The target is an H-type lectin domain-containing protein from an Acidobacteriota bacterium, or possibly one domain of it: MRIENGRYSAGEFHERWGLVEGGLSRKRIFTDKINFSGPFENPPKVLIAISGFDISDAGVSFRSSFDVQAAHITAEGFTVQFNAYEASRVRSLTVDWLAIGA

The starting binder is an antibody Fv: VH: EVQLVESGAEVKKPGASVKVSCKASGYTFTSHIMHWVRQAPGQRLEWMGWIKPSSGYTKYSQKFQDRVTITRDTSASTAYMELSSLRSEDTAIYYCARLDIFKSKKGGNVAIATIAYWGQGTLVTVSS VL: QSALTQPASVSGSPGQSITISCTGTSSDVGRYISLSWFQQHPGKAPKLMLYDVSERPSGVSSRFSGSKSGNTASLTISGLQAEDEADYYCSSSDLSAIVVFGGGTKLTVL

The predicted pose of the binder on its target:
């Protein structure tokens, strides 16, 4: 049993960040690669949770809807994916993640 | 090889506007946020705002948001900062500065950002 | 808005080590920021000396080192040289690339 954990943050400082910019009314996505410190024997299970966020008013809509997922899990890493829905304006997100495997 | 070359010094009267340009070379202009920072004589560095050149999206310091406009021309790899309703207190050196993103060695995967490259500075003098 | 407090001046003799402090006032700022140090000689643009508290960009001497304890970051210059005489600024930024600069510290080499 091997456990690895980490924290990842991204937000408006990132050139590819599109979760605040106007003109988007559909699901908006930000992704980045997370590499493990060394490969697992097989792709591990990855648990991921929001541990911080910064959101702003979406004008006439008072809904803020966003989540995160670990995608494309391999023995070497995974893709962190932030999703923003509706007219949500997400300025930044921080996640904690945990990988468990062999 | 990264270079940020700003326009020449300017002398303005109170109430006028000034527009400083910053021509970037040695990198992909649309891949980095460009900051504008000023420094009045004998004073601290003061952040004014930034632009994302790919989209034109901007963020301004609350102090300057009513008077500053930051723009870019991607075909010229040039950012601009325009400050209106000039006062004598606006006499300063105005810098453009490129934001670089690094992976933190402490986290291994955490992106951090800092200003890494600066233009040579543009002196703007506001006097009667 | 967050404030970064630095001493107005420090001095040292050639060959000595000196430390410049930079104190923040908010734990929220400390949780989300990258802390950097800039050197500025008279009439010149600032130069990045350290980022993320202690990381040196390529080309910066190992005489420059950084640390953090609580809300205070420190820049240490060992083997002080005449060319180190300059103004030094700490700076923090958040996830929205909002930047705060310290008031600056004038280093005099005696």
């Amino acid at each position: 049993m091997r456990i690895e954990n980490g924290r990842y943050s991204a937000g408006e400082f990132h050139e590819r960040w599109g979760l605040v910019e106007g003109g988007l009314s559909r699901k908006r996505i930000f992704t980045d690669k997370i590499n493990f410190s060394g490969p697992f024997e097989n792709p591990p299970k990855v648990l991921i949770a929001i541990s911080g966020f910064d959101i702003s008013d979406a004008g006439v809509s008072f809904r803020s809807s966003f989540d995160v997922q670990a995608a494309h899990i391999t023995a070497e890493g995974f893709t962190v994916q932030f999703n923003a829905y509706e007219a949500s304006r997400v300025r930044s997100l921080t996640v904690d993640w945990l990988a468990i495997g062999a | 090889e990264v270079q940020l070359v700003e326009s020449g010094a300017e002398v303005k009267k109170p109430g006028a506007s000034v527009k400083v340009s910053c021509k970037a070379s040695g990198y992909t202009f649309t891949s980095h946020i460009m900051h504008w920072v000023r420094q009045a004589p004998g004073q601290r560095l003061e952040w004014m705002g930034w632009i994302k050149p790919s989209s034109g999206y901007t963020k301004y310091s609350q102090k300057f948001q009513d008077r500053v406009t930051i723009t870019r021309d991607t075909s010229a790899s040039t950012a601009y900062m325009e400050l209106s309703s000039l006062r004598s207190e606006d006499t300063a050196i105005y810098y453009c500065a490129r934001l670089d993103i690094f992976k933190s060695k402490k986290g291994g995967n955490v992106a951090i950002a800092t200003i890494a490259y600066w233009g040579q500075g543009t002196l703007v003098t506001v006097s009667s | 808005q967050s404030a970064l407090t630095q001493p107005a001046s420090v001095s040292g003799s050639p060959g000595q080590s000196i430390t410049i402090s930079c104190t923040g006032t908010s734990s929220d700022v400390g949780r989300y920021i990258s802390l950097s140090w800039f050197q500025q000689h008279p009439g010149k643009a600032p130069k990045l000396m350290l980022y993320d508290v202690s990381e040196r960009p390529s080309g910066v001497s190992s005489r420059f080192s950084g640390s953090k304890s609580g809300n205070t970051a420190s820049l240490t210059i060992s083997g002080l040289q005449a060319e180190d005489e300059a103004d030094y600024y700490c700076s923090s930024s958040d996830l929205s690339a909002i930047v705060v600069f310290g008031g600056g510290t004038k280093l005099t080499v005696l």

The site centers on a loop stretch of the target that includes E12, F13, H14, E15, W17, V20 and E21, with strand residues such as Y8, S9 and S92 nearby. Antibody residues are labeled heavy-chain or light-chain and numbered sequentially along each chain; unlabeled residues belong to the target. All the structures and binding effects we discuss are inferred by computation, and none has been observed experimentally.

Each step changes the best design so far, which we call the template, and is compared with it.

We begin with heavy-chain S55R, in CDR-H2, and computed binding stays about level. The serine's hydrogen bond to E21 becomes a salt bridge. But heavy-chain K52 gives up its own salt bridge to E21 while gaining hydrogen bonds to the backbone of E12 and H14, and heavy-chain W50 loses touch with E12. The gains and losses seem to cancel, so we keep the serine.

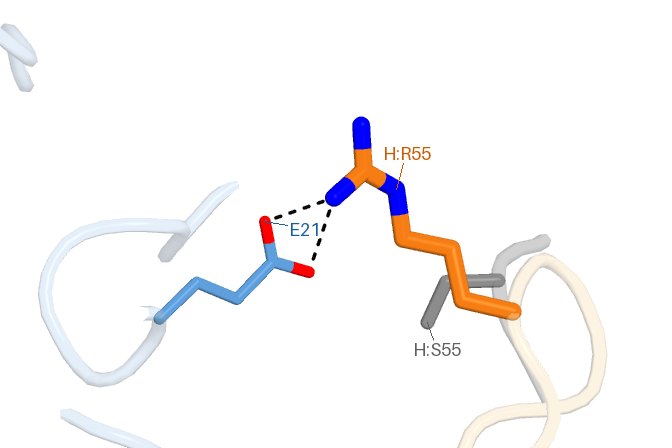
Heavy-chain S55R beside E21, with the old side chain gray, the new one orange and target residues blue. Throughout, dashed lines are the polar contacts of just the one model drawn; the text counts only contacts that most of the models share.

Next, heavy-chain K52E and Y57E go in together, and the modelled interaction gets much weaker. In the template, the lysine pairs with E21 and bonds to the W17 backbone, while the tyrosine bonds to E12 and lies against V20 and E21. The variant cannot be placed reliably, so its contacts are unknown. Repulsion from this acidic loop is a plausible cause, though we cannot divide the blame. Both substitutions are dropped.

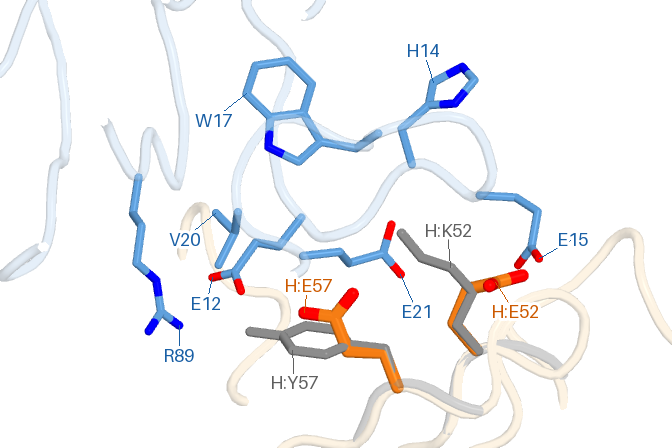
Heavy-chain K52E and Y57E, overlaid on the template's pose, near E12, W17, V20 and E21.

Pairing heavy-chain I33L with K52R is computed to be favorable. The leucine, in CDR-H1, touches F13 as the isoleucine did. The arginine keeps the lysine's interactions, adds hydrogen bonds to the backbone of E12 and H14, and rests against W17. Its broad guanidinium group suits a loop offering backbone carbonyls, but this step cannot tell us which substitution matters. The pair enters the template.

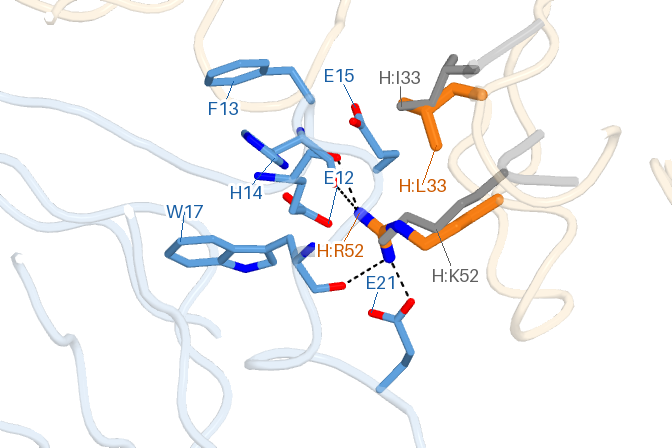
Heavy-chain I33L and K52R with E12, F13, H14, W17 and E21.

Now heavy-chain R52K restores the lysine, and computed binding hardly moves. The arginine's extra contacts disappear, the E21 salt bridge and W17 backbone bond remain, and heavy-chain N109 gains contact with N35. Either positive residue apparently serves. That points toward heavy-chain L33 as a source of the previous gain, perhaps through a better fit to F13. The template keeps its arginine.

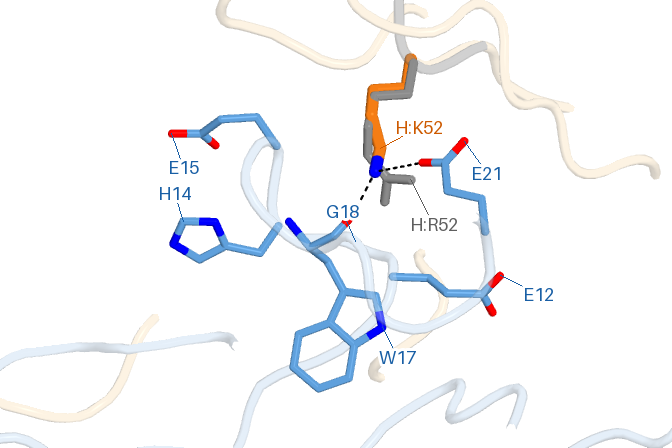
Heavy-chain R52K among E12, H14, W17 and E21.

Light-chain I33V, in CDR-L1, leaves the modelled interaction essentially unchanged. Both side chains touch F13, so the isoleucine's extra carbon appears to contribute little. With nothing gained, the isoleucine stays.

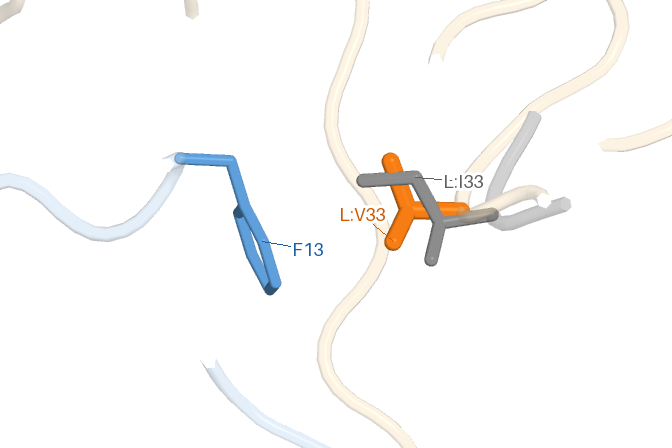
Light-chain I33V next to F13.

With heavy-chain S31G and R52Y, computed binding goes down sharply. Heavy-chain position 31 only grazes E15, before and after. The tyrosine still bonds to the backbone of E12 and H14, and it leans on H14 and E15, but the links to W17 and E21 are gone. Neighboring hydrogen bonds also break, from heavy-chain S55 to E21 and from heavy-chain Y57 to E12. We suspect the tyrosine, and keep neither substitution.

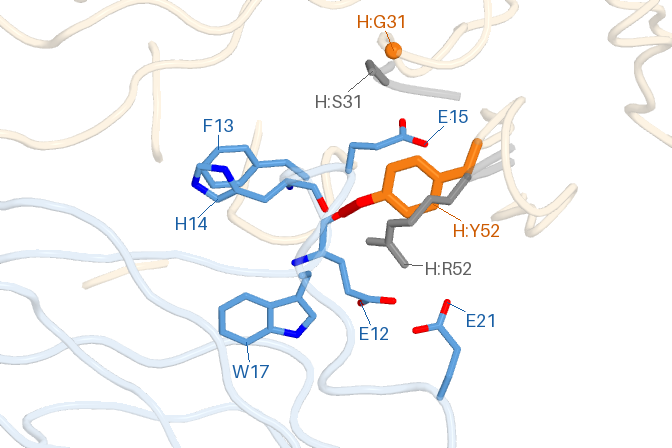
Heavy-chain S31G and R52Y with E12, H14, E15, W17 and E21.

Over in CDR-L3, light-chain L95I is computed to be unfavorable. The leucine nestles against S9, F13 and S92, while its backbone hydrogen-bonds with that of E12 and F13. Isoleucine keeps all of this and even reaches A10, so the contacts do not explain the loss. Branching closer to the backbone may fit less comfortably. The leucine remains.

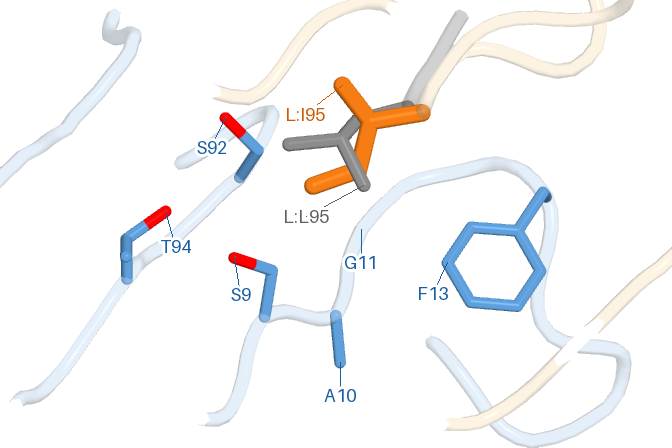
Light-chain L95I among S9, A10, F13 and S92.

When heavy-chain R52Y is made alone, the modelled interaction gets far weaker. Again the ring lies against H14 and E15, the E21 salt bridge and W17 contacts vanish, and heavy-chain W50, S55 and Y57 lose interactions with the target's glutamates. A new hydrogen bond from heavy-chain S54 to E15 does not compensate. So the tyrosine needs no help from heavy-chain S31G to cause a large loss, probably because it removes the charge and unsettles its neighbors. We leave it out.

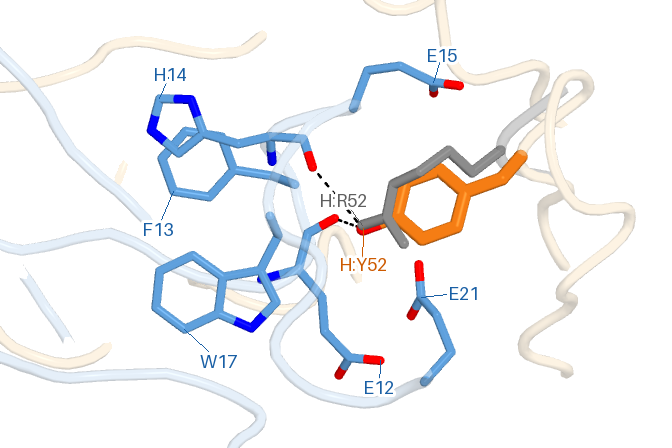
Heavy-chain R52Y with E12, H14, E15, W17 and E21.

For light-chain L95N, computed binding goes down. Asparagine preserves the backbone pairing and still touches F13 and S92, but it meets S9 with a hydrogen bond in place of leucine's nonpolar contact. That bond may not repay the cost of taking an amide out of water, and the template is unchanged.

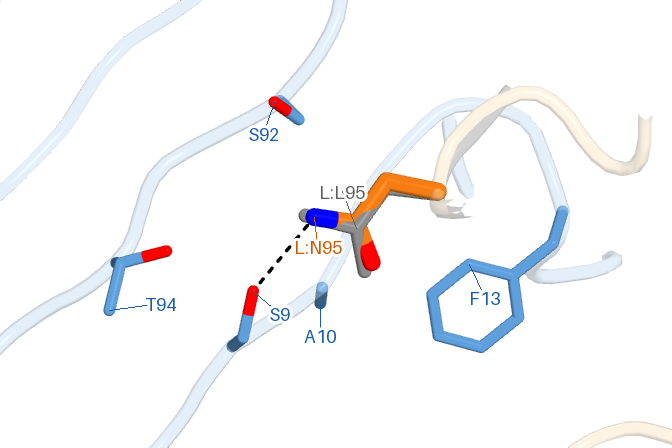
Light-chain L95N near S9, F13 and S92.

The longer amide, light-chain L95Q, also makes the modelled interaction weaker. It forms the same hydrogen bond to S9 and keeps the same contacts with F13 and S92. Extra reach does not rescue a polar side chain, which suggests a preference for a hydrocarbon here. We stay with leucine.

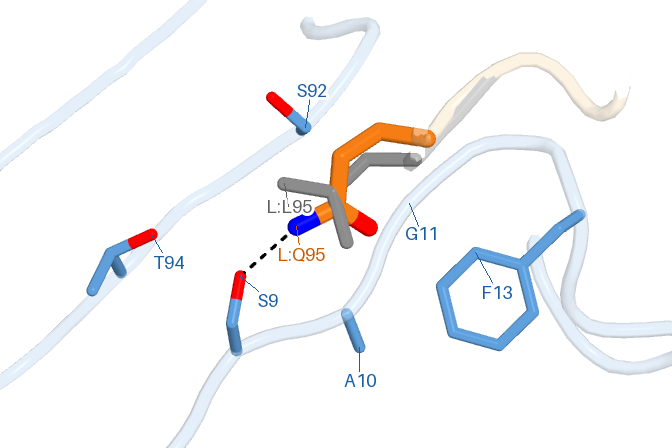
Light-chain L95Q near S9, F13 and S92.

Back in CDR-H2, heavy-chain S55W is computed to be unfavorable. Tryptophan still touches E21 but lacks the serine's hydrogen bond to it, and heavy-chain R52 loses its bond to the W17 backbone. Size alone is an unlikely explanation, since arginine was tolerated here on the starting design. Arginine, however, is flexible and kept a polar link to E21. The serine stays.

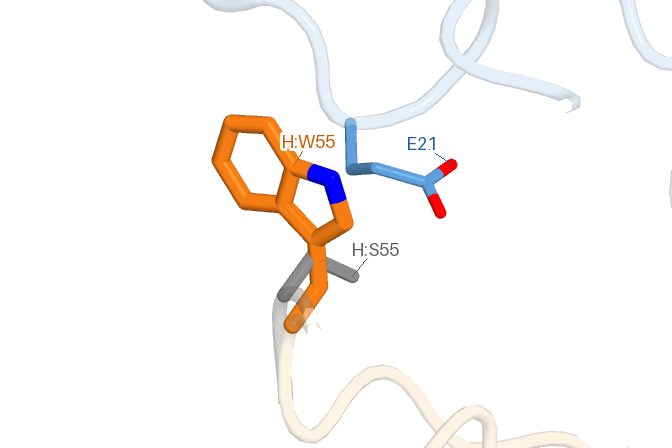
Heavy-chain S55W beside E21.

Combine heavy-chain S55Y with light-chain D94N, and computed binding goes down. The tyrosine behaves like the tryptophan, touching E21 without bonding to it, while heavy-chain R52 again lets go of the W17 backbone. Light-chain position 94 only brushes F13 in either form. The repeated pattern implicates the aromatic ring, although the substitutions are not separated. Neither is carried forward.

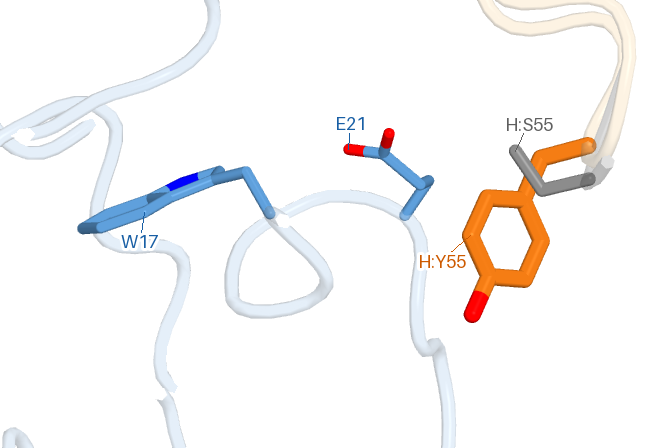
Heavy-chain S55Y with W17 and E21.

Heavy-chain H32K, in CDR-H1, is computed to be about neutral. We might expect a lysine near E15 to help, but like the histidine it makes only glancing contact, and no salt bridge forms. Simply being near an acidic residue seems insufficient, and the histidine is retained.

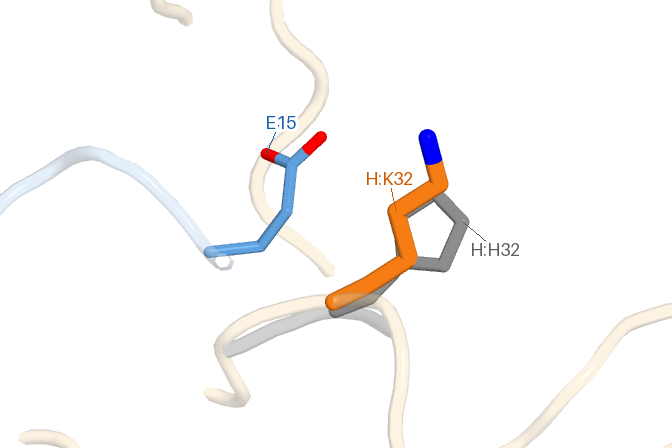
Heavy-chain H32K near E15.

Light-chain L95V sends computed binding down steeply. The backbone hydrogen bonds survive, as does the contact with S92, but the shorter side chain no longer rests against S9 or F13. Being hydrophobic is apparently not enough without the length to reach those residues. The template keeps leucine.

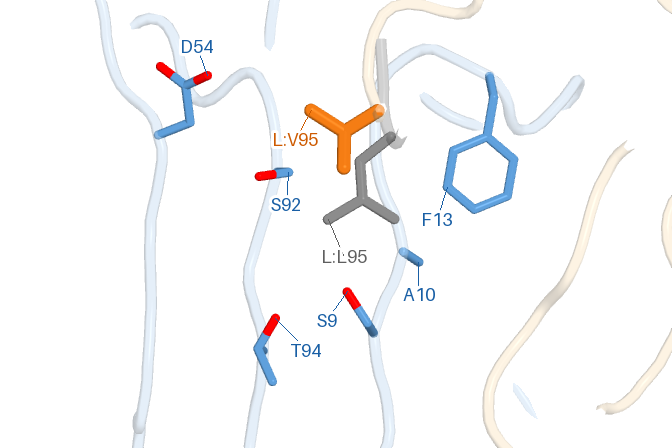
Light-chain L95V with S9, F13 and S92.

Just along that loop, light-chain S96M and A97R together are computed to be strongly unfavorable. The serine's hydrogen bond to E12 is lost as the methionine meets S92 instead, and the arginine scarcely reaches F13, which the alanine touched directly. Heavy-chain A111 and light-chain I33 also lose F13, although heavy-chain W50 gains it and heavy-chain I101 reaches E15. The larger pair seems to rearrange the pocket around F13. We cannot say which matters more, and both are dropped.

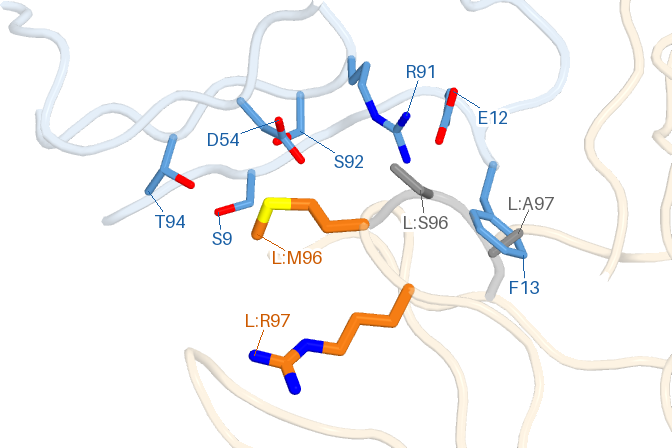
Light-chain S96M and A97R with E12, F13 and S92.

With light-chain L95Y, the modelled interaction gets weaker. Tyrosine touches S9, F13 and S92 and keeps the backbone pairing, just as leucine does, so the contacts offer no explanation. Taken together, the substitutions here suggest that leucine's particular shape matters along with its hydrophobicity, and it stays.

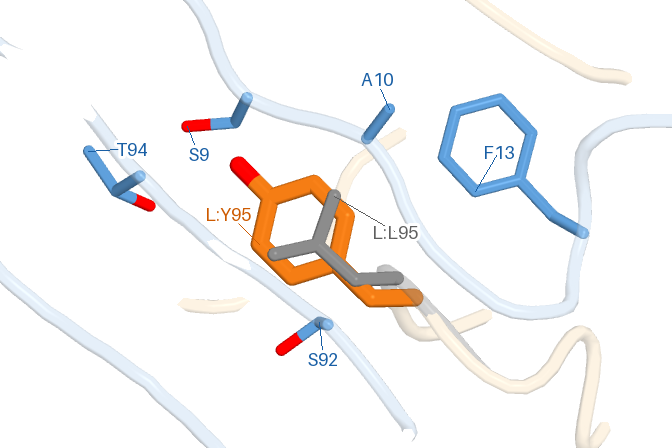
Light-chain L95Y among S9, F13 and S92.

Now we take heavy-chain L33W with Y57N, and computed binding goes down by a wide margin. The tryptophan touches E12 as well as F13. The asparagine bonds to E21, but gives up the tyrosine's hydrogen bond to E12 and its cover over V20. Heavy-chain W50 also loses E12, and heavy-chain R52 loses its backbone bonds to E12 and H14. Crowding by one ring, removal of the other, or both could be responsible. Neither substitution is kept.

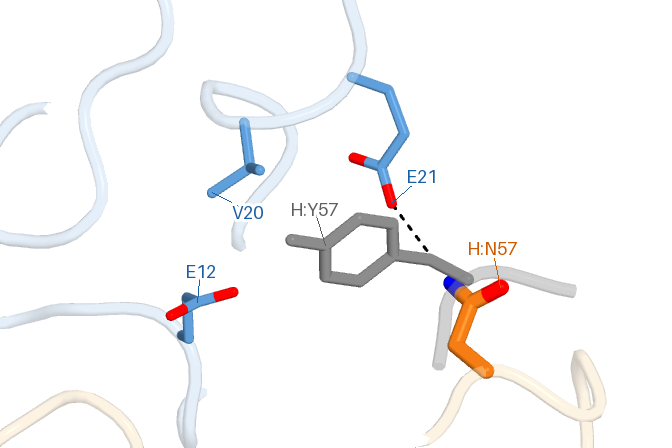
Heavy-chain Y57N with E12, V20 and E21.

In CDR-H3, heavy-chain A111L makes the modelled interaction stronger. Alanine touches only F13; leucine holds that contact and extends to Y8, with no contacts lost elsewhere. It likely fills available space, burying nonpolar surface against both aromatic rings. This becomes the template.

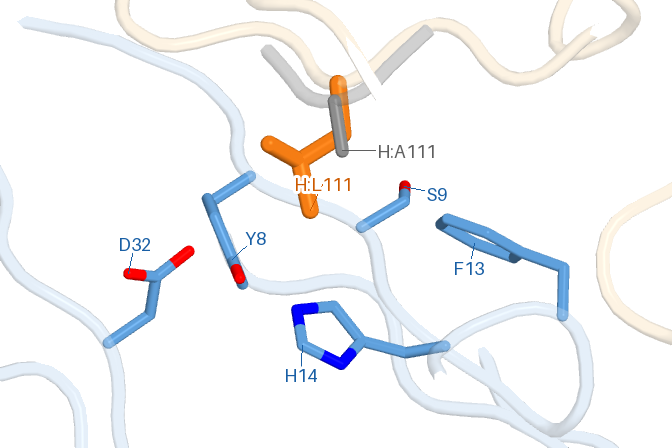
Heavy-chain A111L with Y8 and F13.

That design is the best overall. It carries heavy-chain I33L, K52R and A111L with the original light chain, its interface is modelled with confidence, and it is predicted to bind better than the start.

Here is its sequence: VH: EVQLVESGAEVKKPGASVKVSCKASGYTFTSHLMHWVRQAPGQRLEWMGWIRPSSGYTKYSQKFQDRVTITRDTSASTAYMELSSLRSEDTAIYYCARLDIFKSKKGGNVLIATIAYWGQGTLVTVSS VL: QSALTQPASVSGSPGQSITISCTGTSSDVGRYISLSWFQQHPGKAPKLMLYDVSERPSGVSSRFSGSKSGNTASLTISGLQAEDEADYYCSSSDLSAIVVFGGGTKLTVL

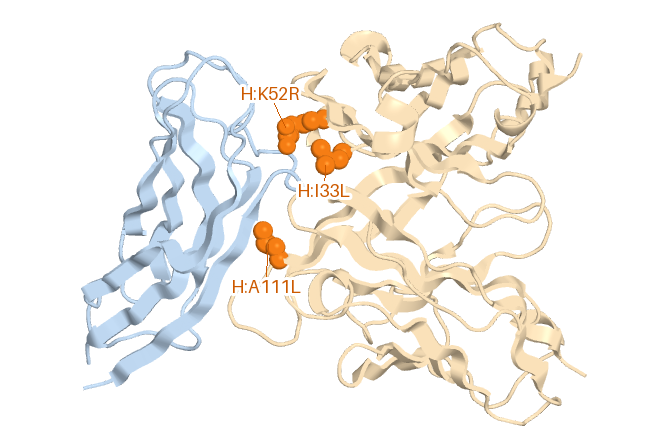
The whole final complex, with the target pale blue, the antibody pale orange and side chains that differ from the start as orange spheres.

So what does this target want from a binder? The predictions favor a fitted, nonpolar pocket around F13, built from heavy-chain L33, L99, I101, L111 and A113 with light-chain L95 and A97. Leucine is preferred at heavy-chain 111, where it also reaches Y8, and probably at heavy-chain 33. At light-chain 95, where the two backbones pair, leucine outperforms every alternative tried, whether shorter, differently branched, polar or aromatic.

Around E12 and E21, the predictions favor positive charge and hydrogen-bond donors. That means arginine or lysine at heavy-chain 52, and a residue that can bond to E21, such as serine, at heavy-chain 55. Heavy-chain Y57 and light-chain S96 both bond to E12 and look worth keeping, though they were changed only alongside other positions. Heavy-chain K59 supplies a salt bridge to E12, but was never varied.

The things to avoid, by these predictions, are glutamates at heavy-chain 52 and 57 together, aromatic rings at heavy-chain 52 or 55, and bulky side chains at light-chain 96 and 97 together. An added contact alone is a poor guide here; what the predictions favor is a side chain that fits its space and leaves the surrounding interactions intact.